Nanobody design against a bacterial acyl-CoA-binding protein

The nanobody covers a mostly helical face of a bacterial acyl-CoA-binding protein, where aromatic and aliphatic side chains lie among several lysines and beside stretches of loop.

Target sequence: MSDLQARFEEAVAQSKTLPERPDNFTLLRIYALFKQGTEGDVSGTRPGMTDFVGRAKFDAWEMLKGKSKEEAQEAYVALVDELKG

Starting nanobody: QVQLVESGGGLVQPGGSLRLSCAASGFNFGLSIMNWVRQPPGKGLEWVSDIMPGSNFKTYVDSVEGRFTIIRDNDKKMVYLQMTSLKTEDTAVYYCAKDAGFGGLDGFSHEGQGTQVTVSS

In silico complex, binder last:
């Protein structure tokens, strides 16, 4: 297990115990970094017009297109660390 | 190999409640976004809800917001969908899915048989 992979898995575990739900903007960034870090570039079909939450999540992930899995994992770790305070 | 087993469906009247369960195995559940999708009679798959590994990070399609709650138990590798205020348009086969397509139908892998929910008076 690489050092980054270990740090990423620890950040995921710590995200389960955050004391408060982050605001919606922060949730979209958490989601996007997680998807980019685990699956890479955005895939699938952009959700339909009535799925506003799904569209926002797809678009947030799409903004990270081209970022490596490793870069996204590092950013995810940093964001979770910030949310812990 | 990925295995997902849905259960808890049934016949209920409008306004009723059901709790669906999904038992997962064969993958790193703790690092997976888990989803519920449904297939109404004669229609394609519709995304319903997802939950990130952080259990407080959940989203829903607008039509079920406030009525359905997605829950995960990482220790038991279980996902649940608590459904209340059920409507006839909620009638469908419900599937859970790992890292499924984002709000859309593309790329959804339904590994289990699903569980039938029928809402009828």
């Amino acid at each position: 297990m690489s050092d980054l992979q270990a740090r990423f898995e620890e950040a995921v575990a710590q995200s389960k115990t955050l004391p408060e739900r982050p605001d919606n903007f922060t949730l979209l960034r958490i989601y996007a970094l997680f998807k980019q870090g685990t699956e890479g570039d955005v895939s699938g079909t952009r959700p339909g017009m009535t799925d506003f939450v799904g569209r926002a999540k797809f678009d947030a992930w799409e903004m990270l297109k081209g970022k490596s899995k490793e870069e996204a994992q590092e950013a995810y770790v940093a964001l979770v660390d910030e949310l812990k305070g | 190999q990925v295995q997902l087993v849905e259960s808890g469906g049934g016949l209920v009247q409008p306004g009723g409640s059901l709790r669906l369960s999904c038992a997962a195995s064969g993958f790193n559940f703790g690092l997976s976004i888990m989803n519920w999708v449904r297939q109404p009679p004669g229609k394609g798959l519709e995304w319903v809800s997802d939950i990130m590994p952080g259990s407080n990070f959940k989203t829903y399609v607008d039509s079920v917001e406030g009525r359905f709650t997605i829950i995960r138990d990482n220790d038991k590798k279980m996902v649940y969908l608590q459904m209340t205020s059920l409507k006839t348009e909620d009638t469908a086969v419900y599937y859970c899915a790992k890292d499924a397509g984002f709000g859309g139908l593309d790329g959804f892998s339904h590994e289990g048989q699903g569980t039938q929910v029928t809402v009828s008076s």

Numbering runs sequentially along each chain and follows no antibody scheme. All structures and outcomes here are computed predictions, and none has been checked by experiment.

In the starting model, binder Leu31, Ile33, Met52 and Pro53 cover a patch formed by target Val12, Ile30, Tyr31, Phe34 and Lys35. Binder Phe57 rests against target Ser15, Leu18, Pro22, Leu27 and Ile30, while binder Phe102 meets target Tyr31, Pro47, Gly54, Lys57 and Phe58. Target Lys57 also forms a salt bridge with binder Asp50 and a hydrogen bond with binder Thr59.

1. G54A, in the binder's CDR2 loop, is predicted to weaken binding relative to the starting design. Gly54 only grazes target Ser15 and Lys16, and with alanine there the complex cannot be modelled with confidence. The loop may need a backbone shape that glycine adopts more easily, or it may lack room for a methyl group.

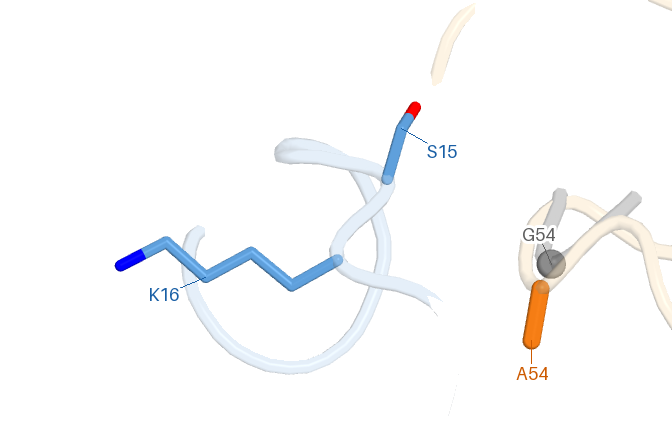
G54A beside target Ser15 and Lys16, with the old side chain in gray, the new one in orange and target residues in blue. Dashes in these pictures mark polar contacts in a single prediction; the discussion ignores those that don't recur across predictions.

2. L105S, in CDR3, comes out ahead in the prediction. Neither leucine nor serine keeps a lasting contact with the target, so the contacts do not explain the gain. A small polar residue may simply suit the loop better. This mutant becomes the best design so far.

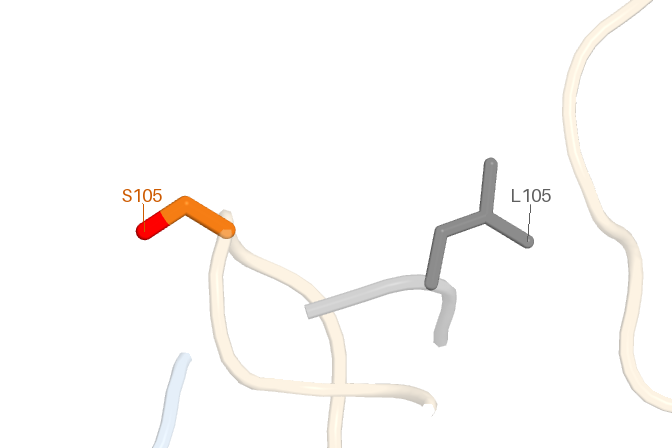
L105S, with no target residue near enough to draw.

3. G103H, also in CDR3, leaves predicted binding about the same. The glycine brushes target Thr45, whereas histidine hydrogen-bonds to target Asp51 and lies against both it and Val53. Binder Gly54 also gains a backbone hydrogen bond with target Lys16. The cost of losing a flexible glycine may offset these additions, and the swap is not kept.

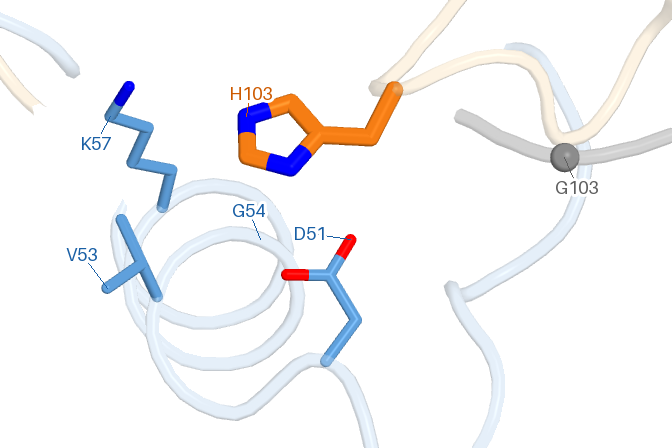
G103H with target Asp51, Val53, Gly54 and Lys57.

4. F57N, in CDR2, brings a large predicted loss. In the best design so far, the phenyl ring lies against target Ser15, Pro22, Leu27 and Ile30, while the mutant has no reliable placement. A short polar amide is probably a poor cover for this largely nonpolar patch.

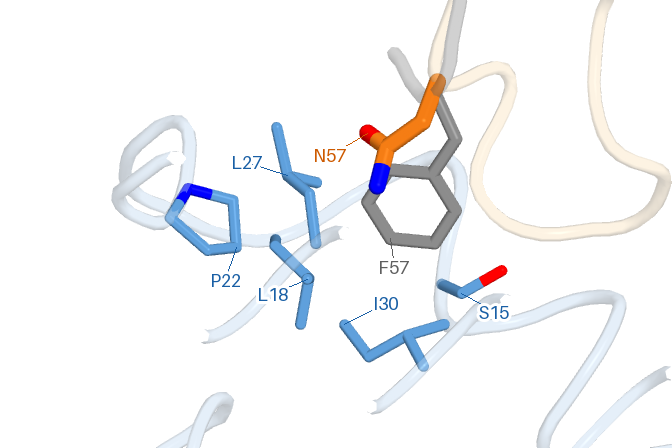
F57N with target Ser15, Leu18, Pro22, Leu27 and Ile30.

5. N56Q is predicted to be harmless, though no better. Binder Asn56 sits at the fringe of target Ser15, Lys16 and Arg21, and the longer glutamine reaches the backbone of Ser15 with a hydrogen bond. Such a bond may gain little when it replaces one to water. Asparagine stays.

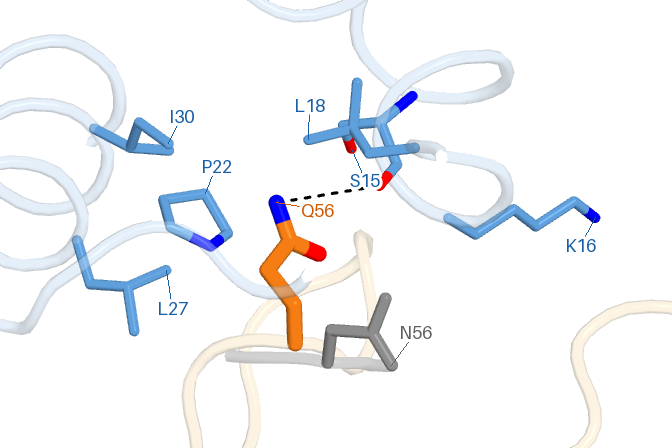
N56Q with target Ser15, Lys16, Leu18 and their neighbours.

6. I33Y, at the end of CDR1, comes out behind in the prediction. Isoleucine fits against target Tyr31, Phe34 and Lys35, and the tyrosine mutant gives no dependable model of the complex. Its long, rigid side chain may be too bulky for a space lined by two target rings.

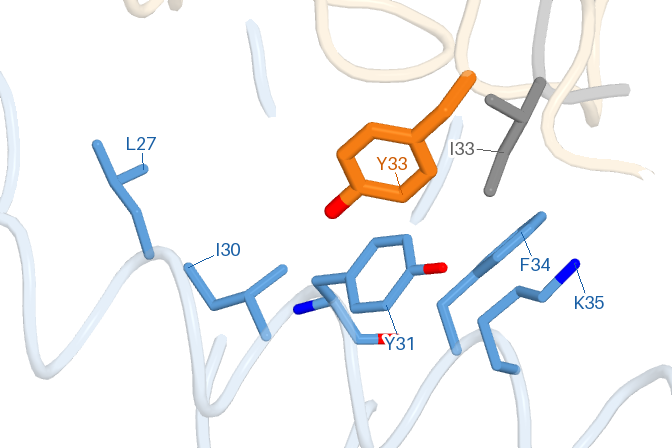
I33Y with target Leu27, Ile30, Tyr31, Phe34 and Lys35.

7. F57V is predicted to weaken binding greatly. The ring's contacts with target Ser15, Pro22, Leu27 and Ile30 give way to an uncertain binding position. Since valine is also nonpolar, hydrophobic character alone seems insufficient here, and the reach or flat face of the ring probably matters.

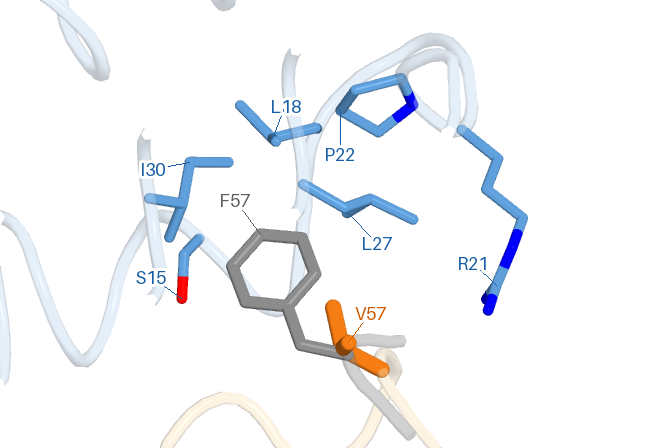
F57V with target Ser15, Leu18, Arg21, Pro22, Leu27 and Ile30.

8. G54I falls far behind in the prediction. Where glycine lightly touches target Ser15 and Lys16, isoleucine leaves the binder without a convincing fit. As with alanine, crowding or backbone strain is a plausible cause, and a branched side chain could aggravate either.

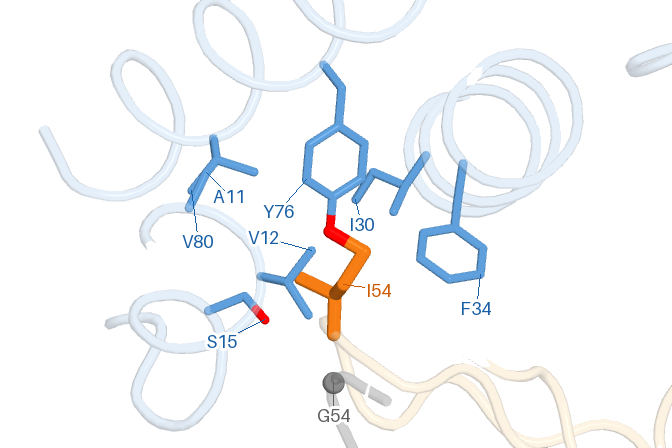
G54I with target residues including Val12, Ser15, Ile30 and Phe34.

9. F57R is predicted to be very harmful. No trustworthy arrangement replaces the packing of phenylalanine on target Ser15, Pro22, Leu27 and Ile30. Arginine has ample length, but its charged tip would be costly to bury among nonpolar groups, which suggests that size alone is not enough either.

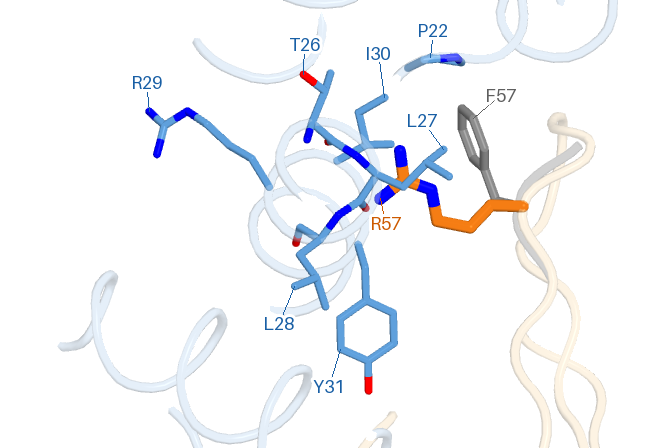
F57R with target residues including Pro22, Leu27, Ile30 and Tyr31.

10. P53T, in CDR2, gives a large predicted loss. Proline nestles against target Val12 and Phe34, and the threonine mutant cannot be placed with confidence. Threonine is similar in size, but it adds a hydroxyl at a nonpolar spot and removes a ring that may hold the loop in shape.

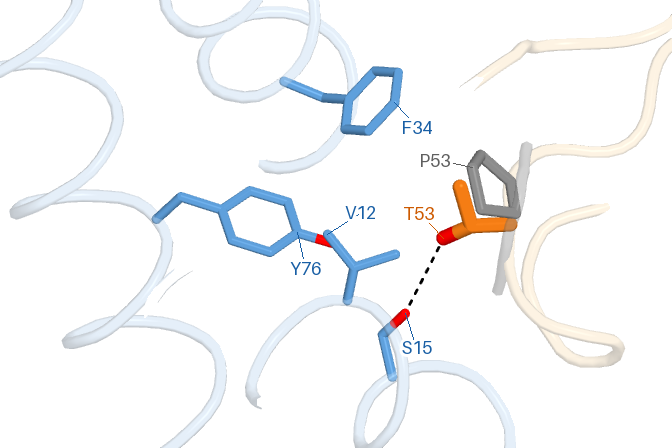
P53T with target Val12, Ser15, Phe34 and Tyr76.

11. P53Y comes out far behind in the prediction. Proline's fit against target Val12 and Phe34 is again replaced by a poorly defined complex. With both a small polar residue and a large aromatic one disfavored, the position appears to need proline's compact shape or its restraint on the backbone.

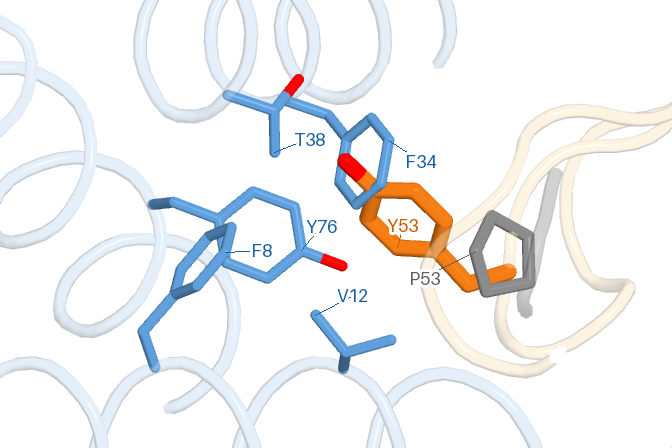
P53Y with target Phe8, Val12, Phe34, Thr38 and Tyr76.

12. L31R, in CDR1, is predicted to weaken binding sharply. Leucine lies against target Glu9 and Val12 in the best design so far. Arginine could in principle pair with that glutamate, but no reliable complex emerges. Nonpolar packing may be worth more here than a possible salt bridge.

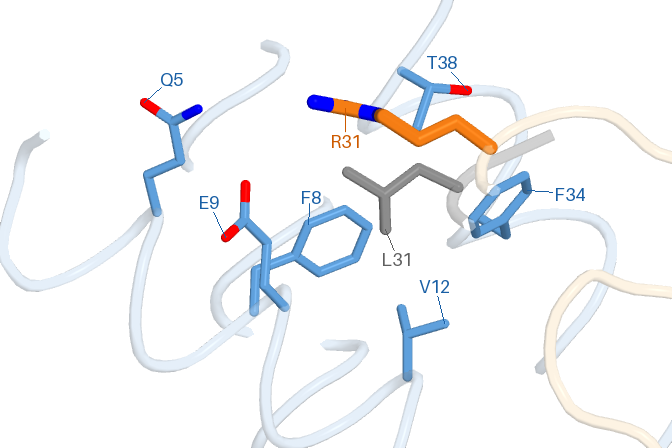
L31R with target residues including Phe8, Glu9, Val12 and Phe34.

13. G54A, now made on the design carrying L105S, shows a large predicted loss. Glycine still only skims target Ser15 and Lys16, and the alanine mutant again lacks a settled position. The direction matches the first mutant, a reminder that a residue with little direct contact can still be hard to replace.

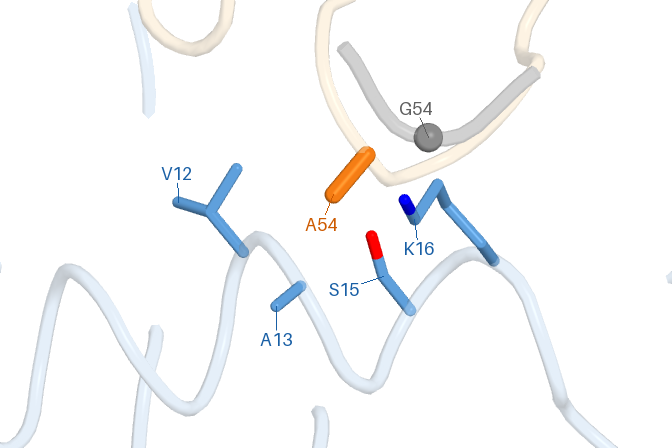
G54A in the L105S background, with target Val12, Ala13, Ser15 and Lys16.

14. G107K, in CDR3, is predicted to be helpful. Neither residue holds a steady contact with the target, although binder Phe57 now also reaches target Leu28. The effect may be indirect, through loop shape or the seating of the binder, but the contacts do not settle this. The best design so far now carries L105S+G107K.

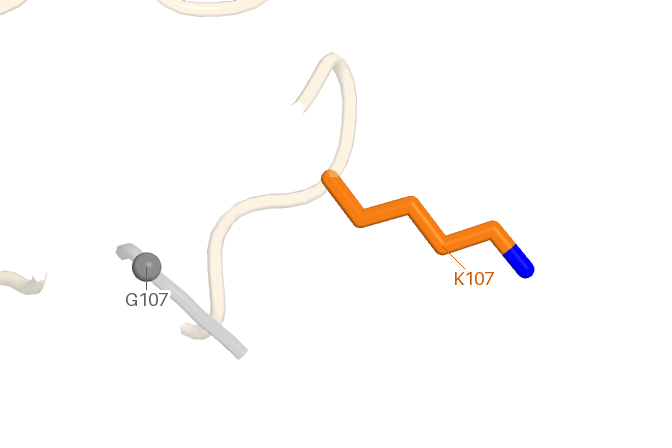
G107K, with no target residue close enough to show.

15. S55V, in CDR2, is predicted to strengthen binding greatly. Serine makes only a glancing contact with target Lys16. Valine settles against target Pro22, Leu27 and Ile30, and its backbone hydrogen-bonds to target Ser15. Binder Phe57, which previously covered this patch, lies against target Leu27, Leu28 and Tyr31 in the resulting design. The gain plausibly comes from the two side chains together covering more nonpolar surface. L105S+G107K+S55V becomes the best design so far.

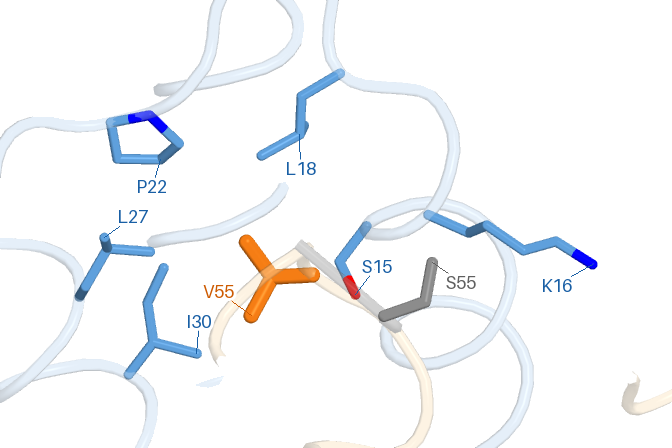
S55V with target Ser15, Lys16, Leu18, Pro22, Leu27 and Ile30.

16. N28H, in CDR1, comes out level in the prediction. Asparagine and histidine each just reach target Glu9. One polar residue replaces another at the rim without forming a firm interaction, which may be why so little changes. The swap is not carried forward.

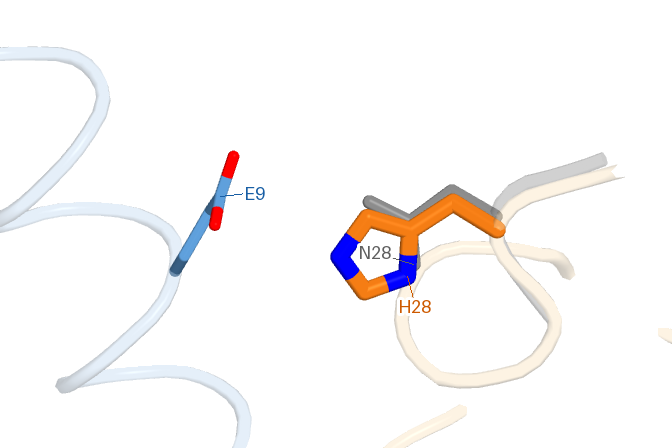
N28H with target Glu9.

17. D106E, in CDR3, brings neither a predicted gain nor a loss. Neither side chain engages the target consistently, and the swap preserves the negative charge while adding one methylene group. The binder keeps Asp106.

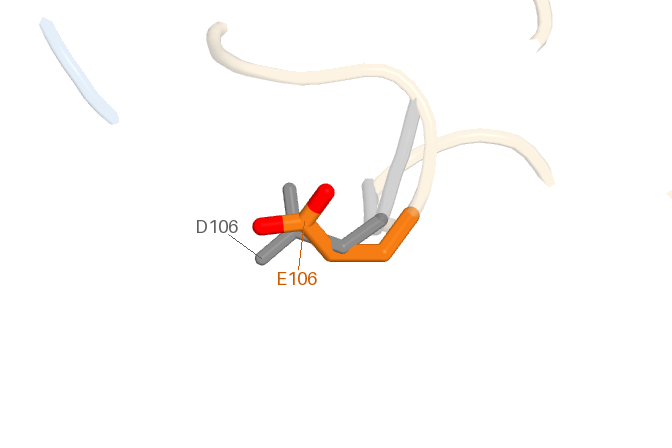
D106E, with no target residue within drawing distance.

18. S109D, near the end of CDR3, is predicted to be neutral. Serine and aspartate both lack a persistent target partner, so the added charge probably has little at the interface to attract or repel. The binder keeps Ser109.

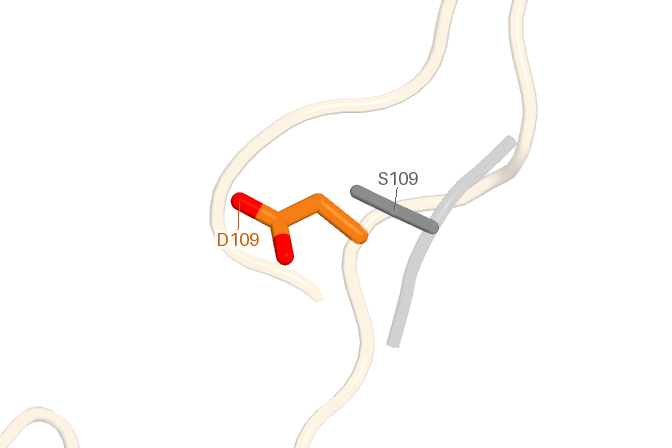
S109D, with no target residue near enough to appear.

19. F57Y leaves predicted binding essentially unchanged. Tyrosine rests on target Leu27, Leu28 and Tyr31, just as phenylalanine does, and its hydroxyl brings no evident benefit. This fits a preference for an aromatic ring, although asparagine, valine and arginine were tried before the ring's contacts shifted. Phenylalanine is retained.

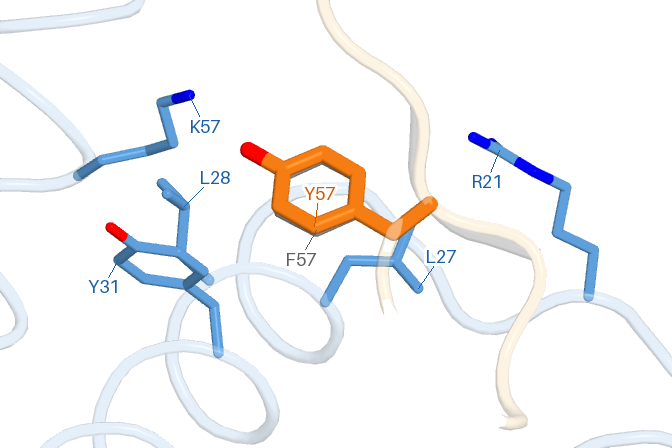
F57Y with target Arg21, Leu27, Leu28, Tyr31 and Lys57.

The best design overall is S55V+L105S+G107K. It comes out far ahead of the starting nanobody in the prediction, and its interface is modelled with confidence.

Final nanobody: QVQLVESGGGLVQPGGSLRLSCAASGFNFGLSIMNWVRQPPGKGLEWVSDIMPGVNFKTYVDSVEGRFTIIRDNDKKMVYLQMTSLKTEDTAVYYCAKDAGFGGSDKFSHEGQGTQVTVSS

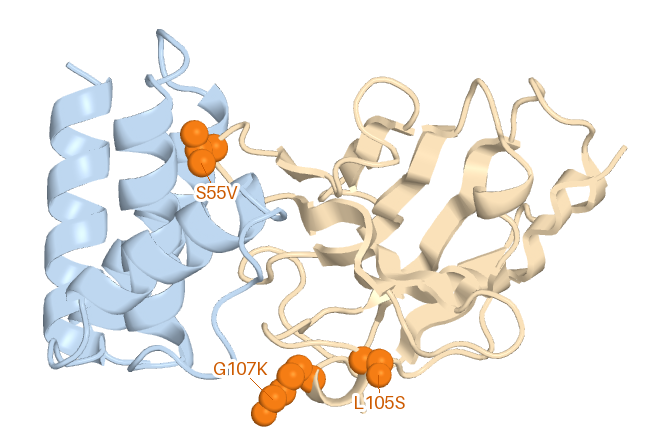
The whole final complex, with the target in pale blue, the binder in pale orange and the side chains changed by S55V+L105S+G107K as orange spheres.

What this target wants from a binder

The predictions favor close nonpolar coverage of two neighbouring patches. On the first, a compact hydrophobic residue, binder Val55, covers target Pro22, Leu27 and Ile30, while an aromatic ring at binder position 57, phenylalanine or tyrosine, covers target Leu27, Leu28 and Tyr31. On the second, around target Val12, Tyr31 and Phe34, the favored design keeps the nonpolar binder residues Leu31, Ile33 and Pro53, with glycine next along the loop at position 54.

Binder Met52 also lies against target Tyr31 and Phe34, binder Asp50 and Thr59 make polar bonds to target Lys57, and binder Phe102 sits among target Pro47, Gly54, Lys57, Phe58 and Trp61. No mutant alters these binder residues, so their importance is inferred from contacts alone. The like-charge pairing of binder Asp99 with target Glu39 is also unexplored. Away from direct contact, the predictions favor binder Ser105 and Lys107, for reasons that remain unclear.

On the binder, the predictions argue against adding a side chain at position 54, replacing Pro53, removing the aromatic ring at 57, or placing arginine at 31 or tyrosine at 33. New hydrogen bonds from binder Gln56 or His103 bring no clear predicted gain. The largest predicted improvement comes from giving a barely engaged position a hydrophobic side chain that reaches a nonpolar patch.